The starting design was a 64-residue minibinder that lay against a NADAR domain-containing protein from an unclassified Kyanoviridae virus, touching it mainly through its first helix and the loop that follows. All structures and binding effects described here were computed, and none was measured.

Target sequence: MKQFTEQNFLEKYNQYVFFYGGFLSNWANTHFLDTRSGTPYNCTEQYMMEKKALLFHDYEIASRIMSKTSPGDQKALGRKVKGFDKSLWDQHARQIVYEGCYYKFTQNEDAYNYLMETNGYLLVEASPTDTVWGVGMGGYEKEIEDPKNWKGTNWLGQVLTELREDIIGKPELIMF

Starting binder sequence: DPEVEDLKLRFFLAVMKYYDLESPEDGDEEEALEDEISSLQAQLAARGYNAKKTGDGPSISPNQ

A model of the two together, with the target as the first chain:
């Protein structure tokens, strides 16, 4: 299992791309196939929420998530997953998002090109409210420029940065 | 107008927090956020703004 730690990224990078929304967001309208099953997804959020429901064996919620086109509706359904256990979810969440992002960025040329343009930077989700996937600060806060002020673990930024490093320079992985 | 900008920010933050909820166990906070969102929508409407929590995210637009 790949270890995602905030300390390792801050030791390696000293310049940052702060993002909220856009191609790096799990809500981006970036359709992809899970090549193992052939299942189509309309965004990474749909992938993440379906895999969450499947992890907890809530097949009814998983099916409903696949029937929604809006990421907000998909996420709201993921909040209703029966048998949810935060400790178990936290053990799987980053790997699930990494997998969804792998399909997203290797199958969507514009998203791929944007991700590659960020080479050399640590990606940082500037969410003022999400202290797990983001840094708990919005991009409008000047203090976000100093990592000592961050109030969150930036799991999405970690996943995206690691994915970029894993696929850069490997054209055989690209599916578009 | 600083009061309107404060209402807009509070609305966006409440909707973002609403979508950040992960668990059925968050039902009390979900209900509190829904109440706060409704209150902010009414306050923004009184100031001429249509604020919506949508499946594609929060939006605010001037009334016509």
């Amino acid at each position: 299992m790949k270890q995602f730690t905030e300390q390792n990224f801050l030791e390696k990078y000293n310049q940052y791309v702060f993002f909220y929304g856009g191609f790096l967001s799990n809500w981006a309208n970036t359709h992809f196939l899970d090549t193992r099953s052939g299942t189509p997804y309309n965004c990474t959020e749909q992938y993440m929420m379906e895999k969450k429901a499947l992890l907890f064996h809530d097949y009814e919620i998983a099916s409903r998530i696949m029937s929604k086109t809006s990421p907000g509706d998909q996420k709201a359904l993921g909040r209703k997953v029966k048998g949810f256990d935060k400790s178990l979810w936290d053990q799987h969440a980053r790997q699930i998002v990494y997998e969804g992002c792998y399909y997203k960025f290797t199958q969507n040329e514009d998203a791929y090109n944007y991700l590659m343009e960020t080479n050399g930077y640590l990606l940082v989700e500037a969410s003022p409210t999400d202290t797990v996937w983001g840094v708990g600060m919005g991009g409008y806060e000047k203090e976000i420029e100093d990592p000592k002020n961050w109030k969150g673990t930036n799991w999405l930024g970690q996943v995206l940065t690691e994915l970029r490093e894993d696929i850069i320079g490997k054209p055989e992985l690209i599916m578009f | 107008d600083p009061e309107v900008e404060d209402l807009k920010l509070r609305f966006f933050l409440a909707v973002m927090k609403y979508y950040d909820l992960e668990s059925p166990e968050d039902g009390d906070e979900e209900e509190a956020l829904e109440d706060e969102i409704s209150s902010l929508q009414a306050q923004l409407a009184a100031r001429g703004y249509n604020a919506k929590k949508t499946g594609d995210g929060p939006s605010i637009s001037p009334n016509q």

Along the binder's first helix, L13, M16, K17 and D20 met the target loop carrying P128, T129 and D130, with M16 also reaching target Y20. Binder Y19 rested against target W27 and G72. The target's R79, on a helix, was surrounded by binder Y18, L21 and P24, along with E30 from the second helix. Binder E22 reached target K52 and K86, and far along the chain, binder G55 made a backbone hydrogen bond with target G72. Each candidate was built from the best design so far, called the parent sequence, and compared with it.

When Y18D and L21D were introduced into the starting design, predicted binding was greatly weakened. Binder Y18, near the end of the first helix, had lain against target R79 and hydrogen-bonded to it, while L21 in the next loop touched the same arginine. The candidate could not be placed on the target with confidence. Aspartates might seem natural partners for an arginine, but they offer little surface to cover its long side chain. Lost packing is a plausible cause, though the two replacements could not be judged separately.

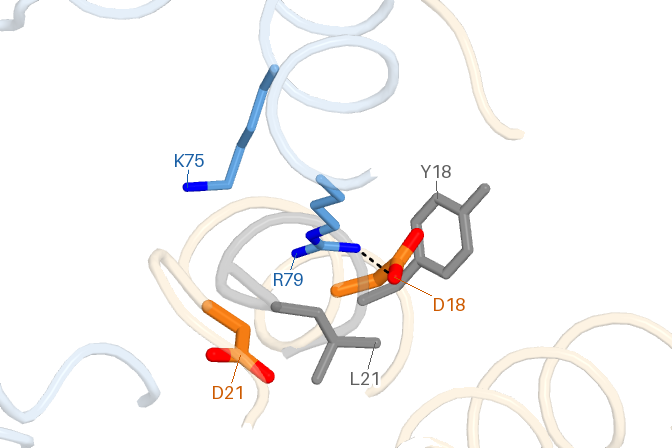
Binder Y18D and L21D near target K75 and R79, with old side chains in gray, new ones in orange and target residues in blue. Here and below, any dashes link polar atoms that lie close in one sampled model; the text counts only contacts that most of the models share.

Consider Y19F together with D56N. Relative to the parent sequence, the predicted affinity was raised. Binder F19 sat against target W27 and G72 just as the tyrosine had, and loop residue 56 only grazed target W27, S70 and P71 in either form. Nearby, binder F12 picked up target Y20, while M16 lost its packing with target Y20 and P128. Dropping a hydroxyl may suit a nonpolar spot beside a tryptophan, but this pair alone could not show which replacement mattered. Both were carried forward.

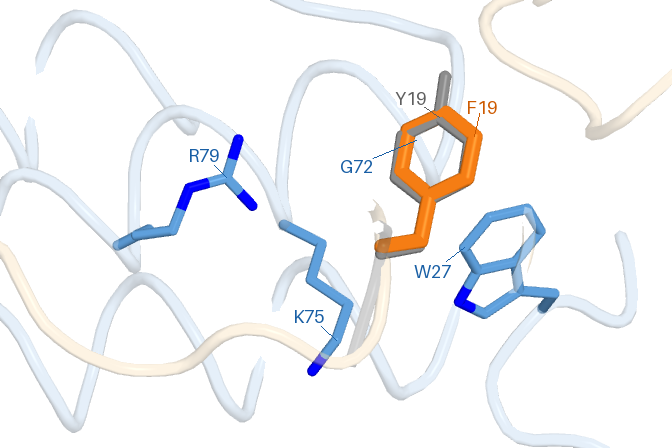
Binder Y19F with target W27, G72, K75 and R79.

The modelling suggested that E22R with G55R left affinity far lower than before, and it gave no reliable bound arrangement. In the parent sequence, binder E22 had formed a salt bridge with target K86 and a backbone hydrogen bond to target K52. An arginine there would set positive charge near two lysines. The other arginine added a long side chain where binder G55 met target G72 backbone to backbone. Either change could have been responsible.

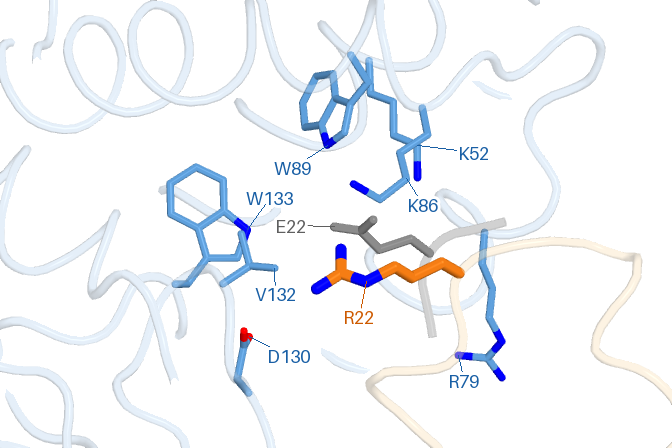
Binder E22R among target K52, R79, K86, W89, D130, V132 and W133.

With E22D, the binder likely ranked below the parent sequence. The aspartate kept both the backbone hydrogen bond to target K52 and the salt bridge to target K86. It also no longer sat close to the like charge of target D90, and binder L21 gained a backbone hydrogen bond to target R79. These contacts do not explain the decline. Perhaps the shorter side chain reached its partner only at some cost to the loop's geometry.

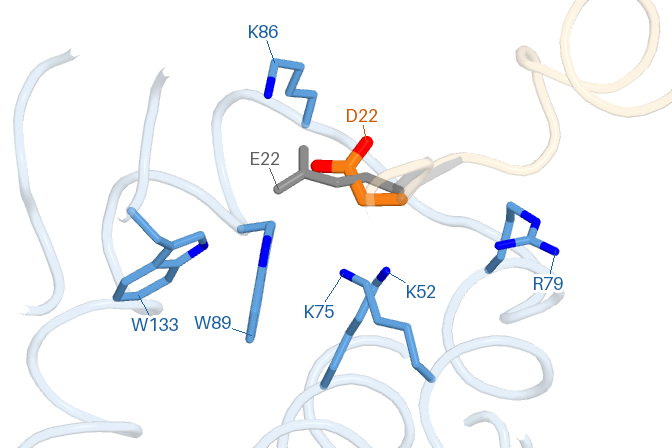
Binder E22D with target K52, K75, R79, K86, W89 and W133.

Introducing F19Y into the parent sequence weakened predicted binding. The ring still lay against target W27 and G72, and binder M16 even recovered its packing with target Y20 and P128. Because this candidate restored the tyrosine while keeping N56, it isolated position 19 and showed that phenylalanine was the preferred residue of the two. One reading is that the hydroxyl was partly shielded from water without finding a hydrogen-bond partner to compensate.

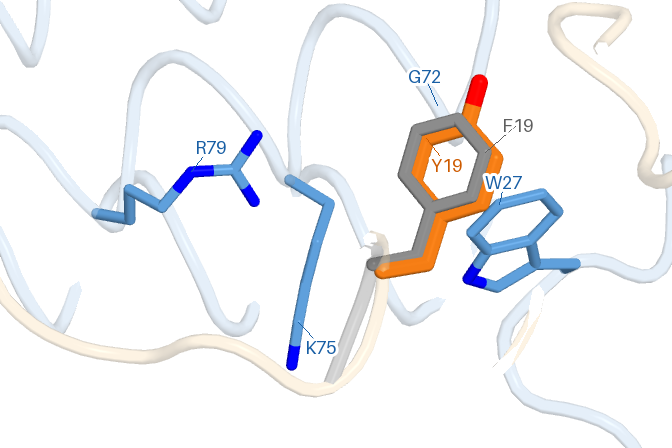
Binder F19Y beside target W27, G72, K75 and R79.

Next came P24E and E25A, both in the loop after the first helix. Predicted affinity was neither appreciably raised nor lowered. Binder P24 had touched target R79, K80 and F84. The glutamate kept the contact with K80 and made a backbone hydrogen bond with R79, while binder E22 gained packing against target F84 and a hydrogen bond to target W89. Position 25 had no lasting contact before or after. The gains and losses may have balanced, and the parent sequence was retained.

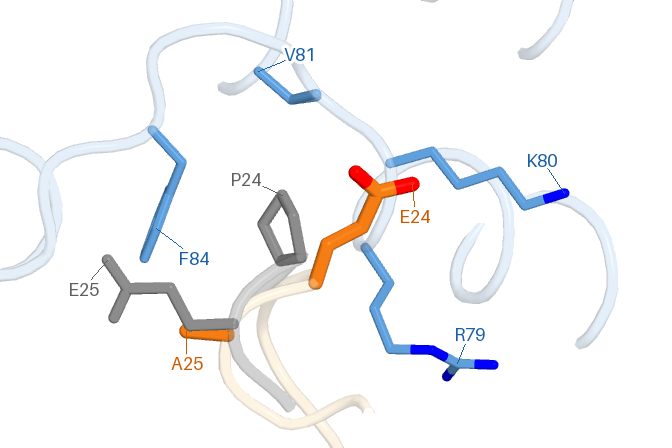
Binder P24E and E25A near target R79, K80, V81 and F84.

The calculations suggested that L13V left affinity lower than before. Binder L13 had extended from the first helix to rest on target P128, whereas the valine merely brushed target T129. Valine is just as much a nonpolar residue, but it is shorter and branches next to the backbone, which also suits helices less well. The simplest inference is that it could not span the gap to the proline.

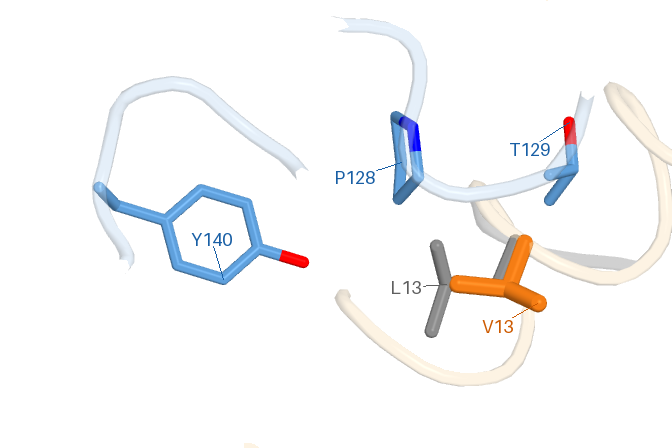
Binder L13V facing target P128, T129 and Y140.

With G55K, the binder likely ranked far below the parent sequence, and its position on the target became uncertain. This time the glycine was replaced alone. Its hydrogen bond with target G72 used only backbone atoms, which lysine also has, so the trouble probably lay in shape. Glycine lets two chains approach closely and can adopt backbone angles that other residues resist. A side chain here could have interfered with either property.

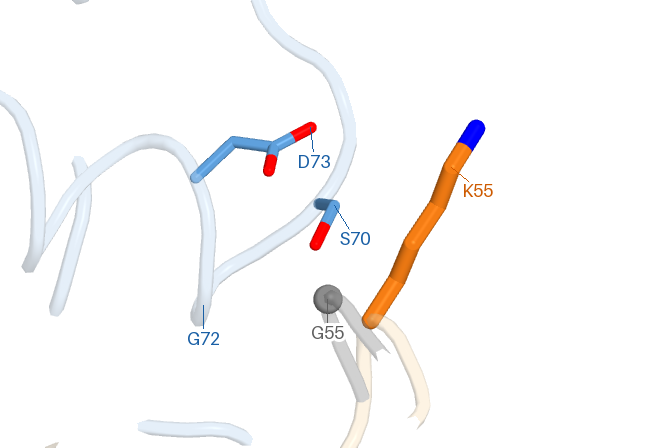
Binder G55K near target S70, G72 and D73.

When E30N was introduced, predicted binding fell sharply, and no trustworthy complex emerged. Binder E30 had reached from the second helix to form a salt bridge with target R79. Asparagine can make hydrogen bonds, but it is shorter and uncharged. The result suggests that polarity alone was insufficient, and that a negative charge within reach of the arginine helped hold the binder in place.

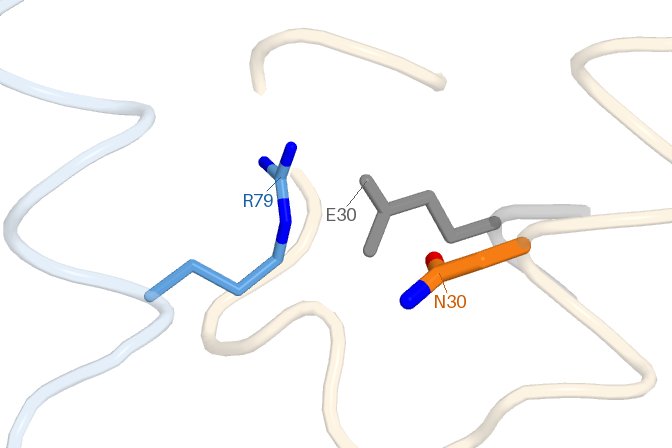
Binder E30N, laid onto the earlier design's pose, with target R79.

Consider E30R at the same position. Relative to the parent sequence, predicted affinity was greatly lowered, again without a dependable placement. Arginine had ample length, but it would offer a positive charge to target R79 where the glutamate had offered a negative one. Repulsion may have contributed, although the neutral asparagine showed that it was not needed for a large drop. What both candidates lacked was the salt bridge.

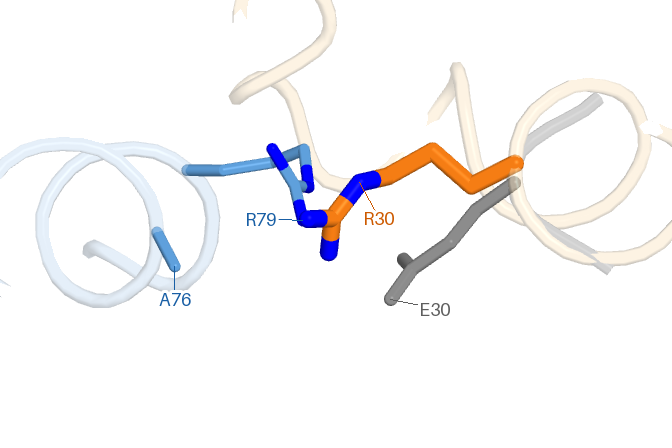
Binder E30R, laid onto the earlier design's pose, with target A76 and R79.

The modelling indicated that F19L with G55A left affinity much lower than before. The candidate had no convincing bound structure to inspect. Leucine took away the flat ring that had rested on target W27 and G72, and alanine added a methyl group where the binder's backbone met that same G72. Even so small a side chain might have disrupted the glycine's role, but the blame could not be divided between the two.

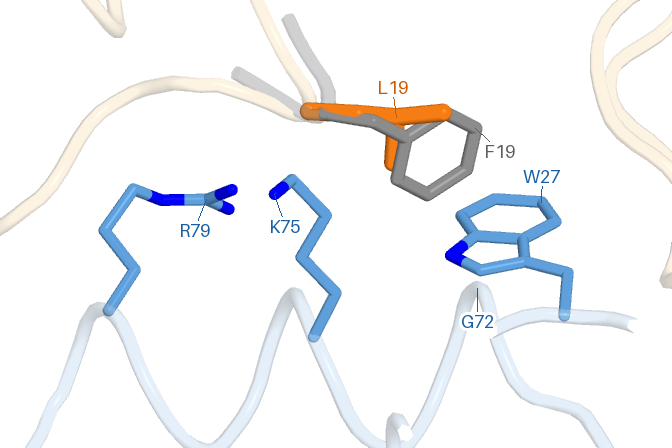
Binder F19L with target W27, G72, K75 and R79.

With F19W and N56I, the binder likely ranked well below the parent sequence, and where it would sit was unclear. Tryptophan may have been too bulky for the space that binder F19 filled against target W27 and G72. Binder N56 had only skimmed target W27, S70 and P71, but a branched isoleucine could have altered the backbone right beside G55. Neither explanation was tested by itself.

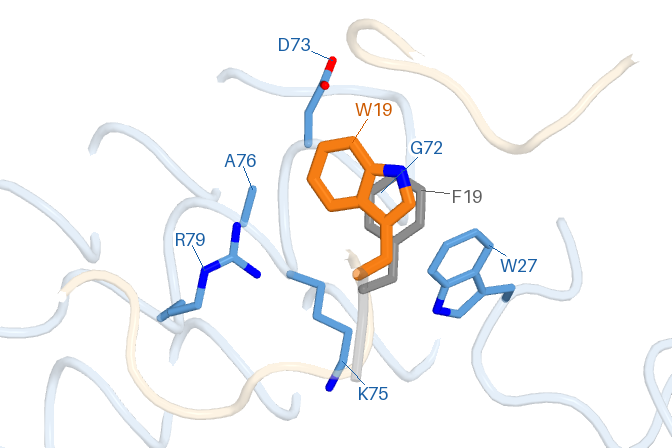
Binder F19W, laid onto the earlier design's pose, among target W27, G72, D73, K75, A76 and R79.

Bringing M16R into the parent sequence weakened predicted binding. Binder M16, on the first helix, had been only lightly in touch with target Y20 and T129. The arginine hydrogen-bonded to Y20 and lay against T129, while binder D20 lost its own packing with that threonine. The new contacts were evidently no guarantee of improvement. Drawing a charged group away from water and disturbing a neighbour may have cost more than the hydrogen bond returned.

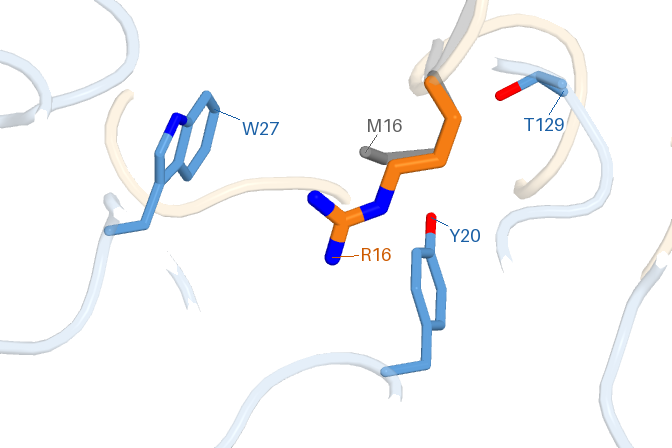
Binder M16R with target Y20, W27 and T129.

Then came Y18W. Relative to the parent sequence, the expected affinity was raised. The tryptophan gave up the tyrosine's side-chain hydrogen bond to target R79, but kept the backbone hydrogen bond and the packing against that arginine, and it also reached target A76. Its broader ring probably covered the target helix better, and an indole is a good partner for the flat, positive end of an arginine. W18 joined F19 and N56 in the parent sequence.

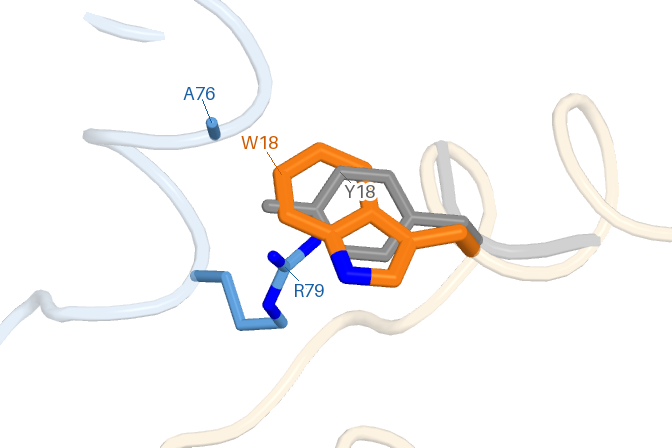
Binder Y18W against target A76 and R79.

The calculations suggested that E22R with G55V left affinity far lower than before, with no well-defined complex. In this parent sequence, binder E22 lay against target F84 as well as engaging K52 and K86. Arginine removed the negative partner for K86, and valine put a branched side chain at the backbone meeting with target G72. Every candidate lacking G55 had fared this badly, so the result said little about E22R itself.

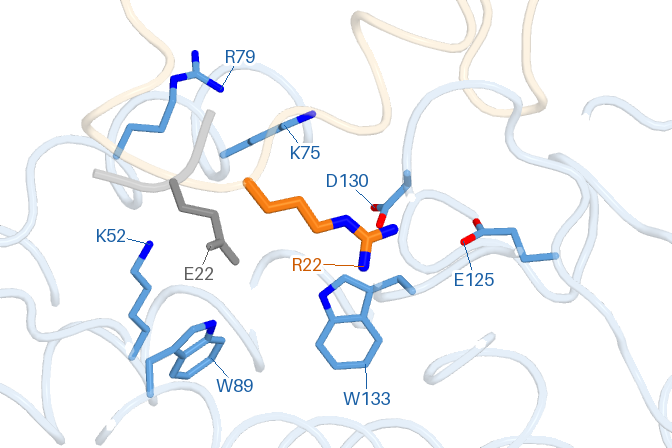
Binder E22R with target K52, K75, R79, W89, E125, D130 and W133.

With F12M and E22K, the binder likely ranked far below the parent sequence. Binder M12 made no steady contact where F12 had rested on target Y20, although M16 moved against target Y20 and P128. Binder K22 kept the backbone hydrogen bond to target K52 but lost F84 and K86. It formed a salt bridge with target D130 instead, close to the like charge of target K75, which itself paired with binder D20. The new salt bridges apparently did not make up for what was lost, though neither replacement could be singled out.

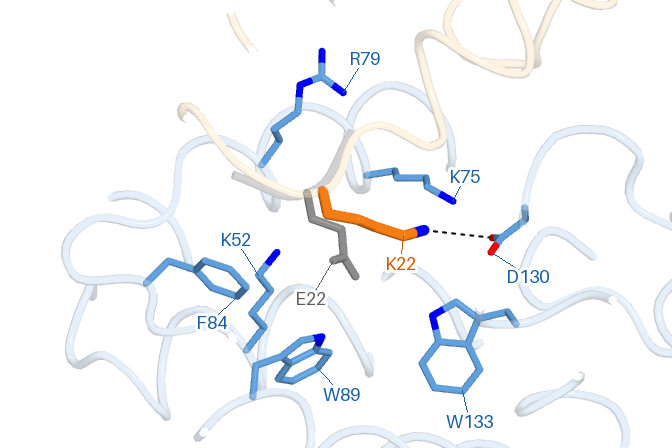
Binder E22K with target K52, K75, R79, F84, W89, D130 and W133.

The best design overall carried Y18W, Y19F and D56N. It was predicted to bind far better than the starting design, and its interface was modelled with confidence.

Final binder sequence: DPEVEDLKLRFFLAVMKWFDLESPEDGDEEEALEDEISSLQAQLAARGYNAKKTGNGPSISPNQ

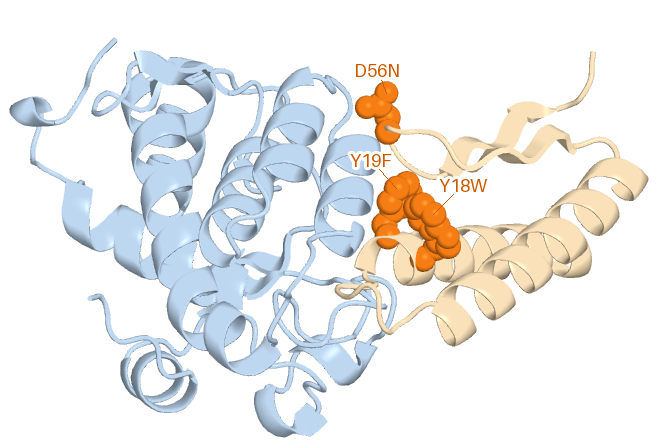
The whole final complex, with the target in pale blue, the binder in pale orange and the side chains that differ from the start as orange spheres.

For this target, the predictions favor a binder that surrounds target R79 with both packing and charge: tryptophan at binder position 18, L21 alongside it, and glutamate at 30. They favor phenylalanine over tyrosine at 19, against target W27 and G72, and a leucine at 13 long enough to reach target P128. Glutamate was preferred at 22, facing target K86, and glycine at 55, where the backbone meets target G72. Binder F12 on target Y20 and M16, K17 and D20 around target T129 completed the modelled interface, while positions 24 and 25 tolerated the one pair of replacements tried.

The predictions argue against removing the charge at 30, shortening the side chains at 13 or 22, placing arginine at 16, or giving position 55 a side chain. Aspartates at 18 and 21, positive residues at 22, methionine at 12, isoleucine at 56, and leucine or tryptophan at 19 also call for caution, though each was seen only alongside another replacement.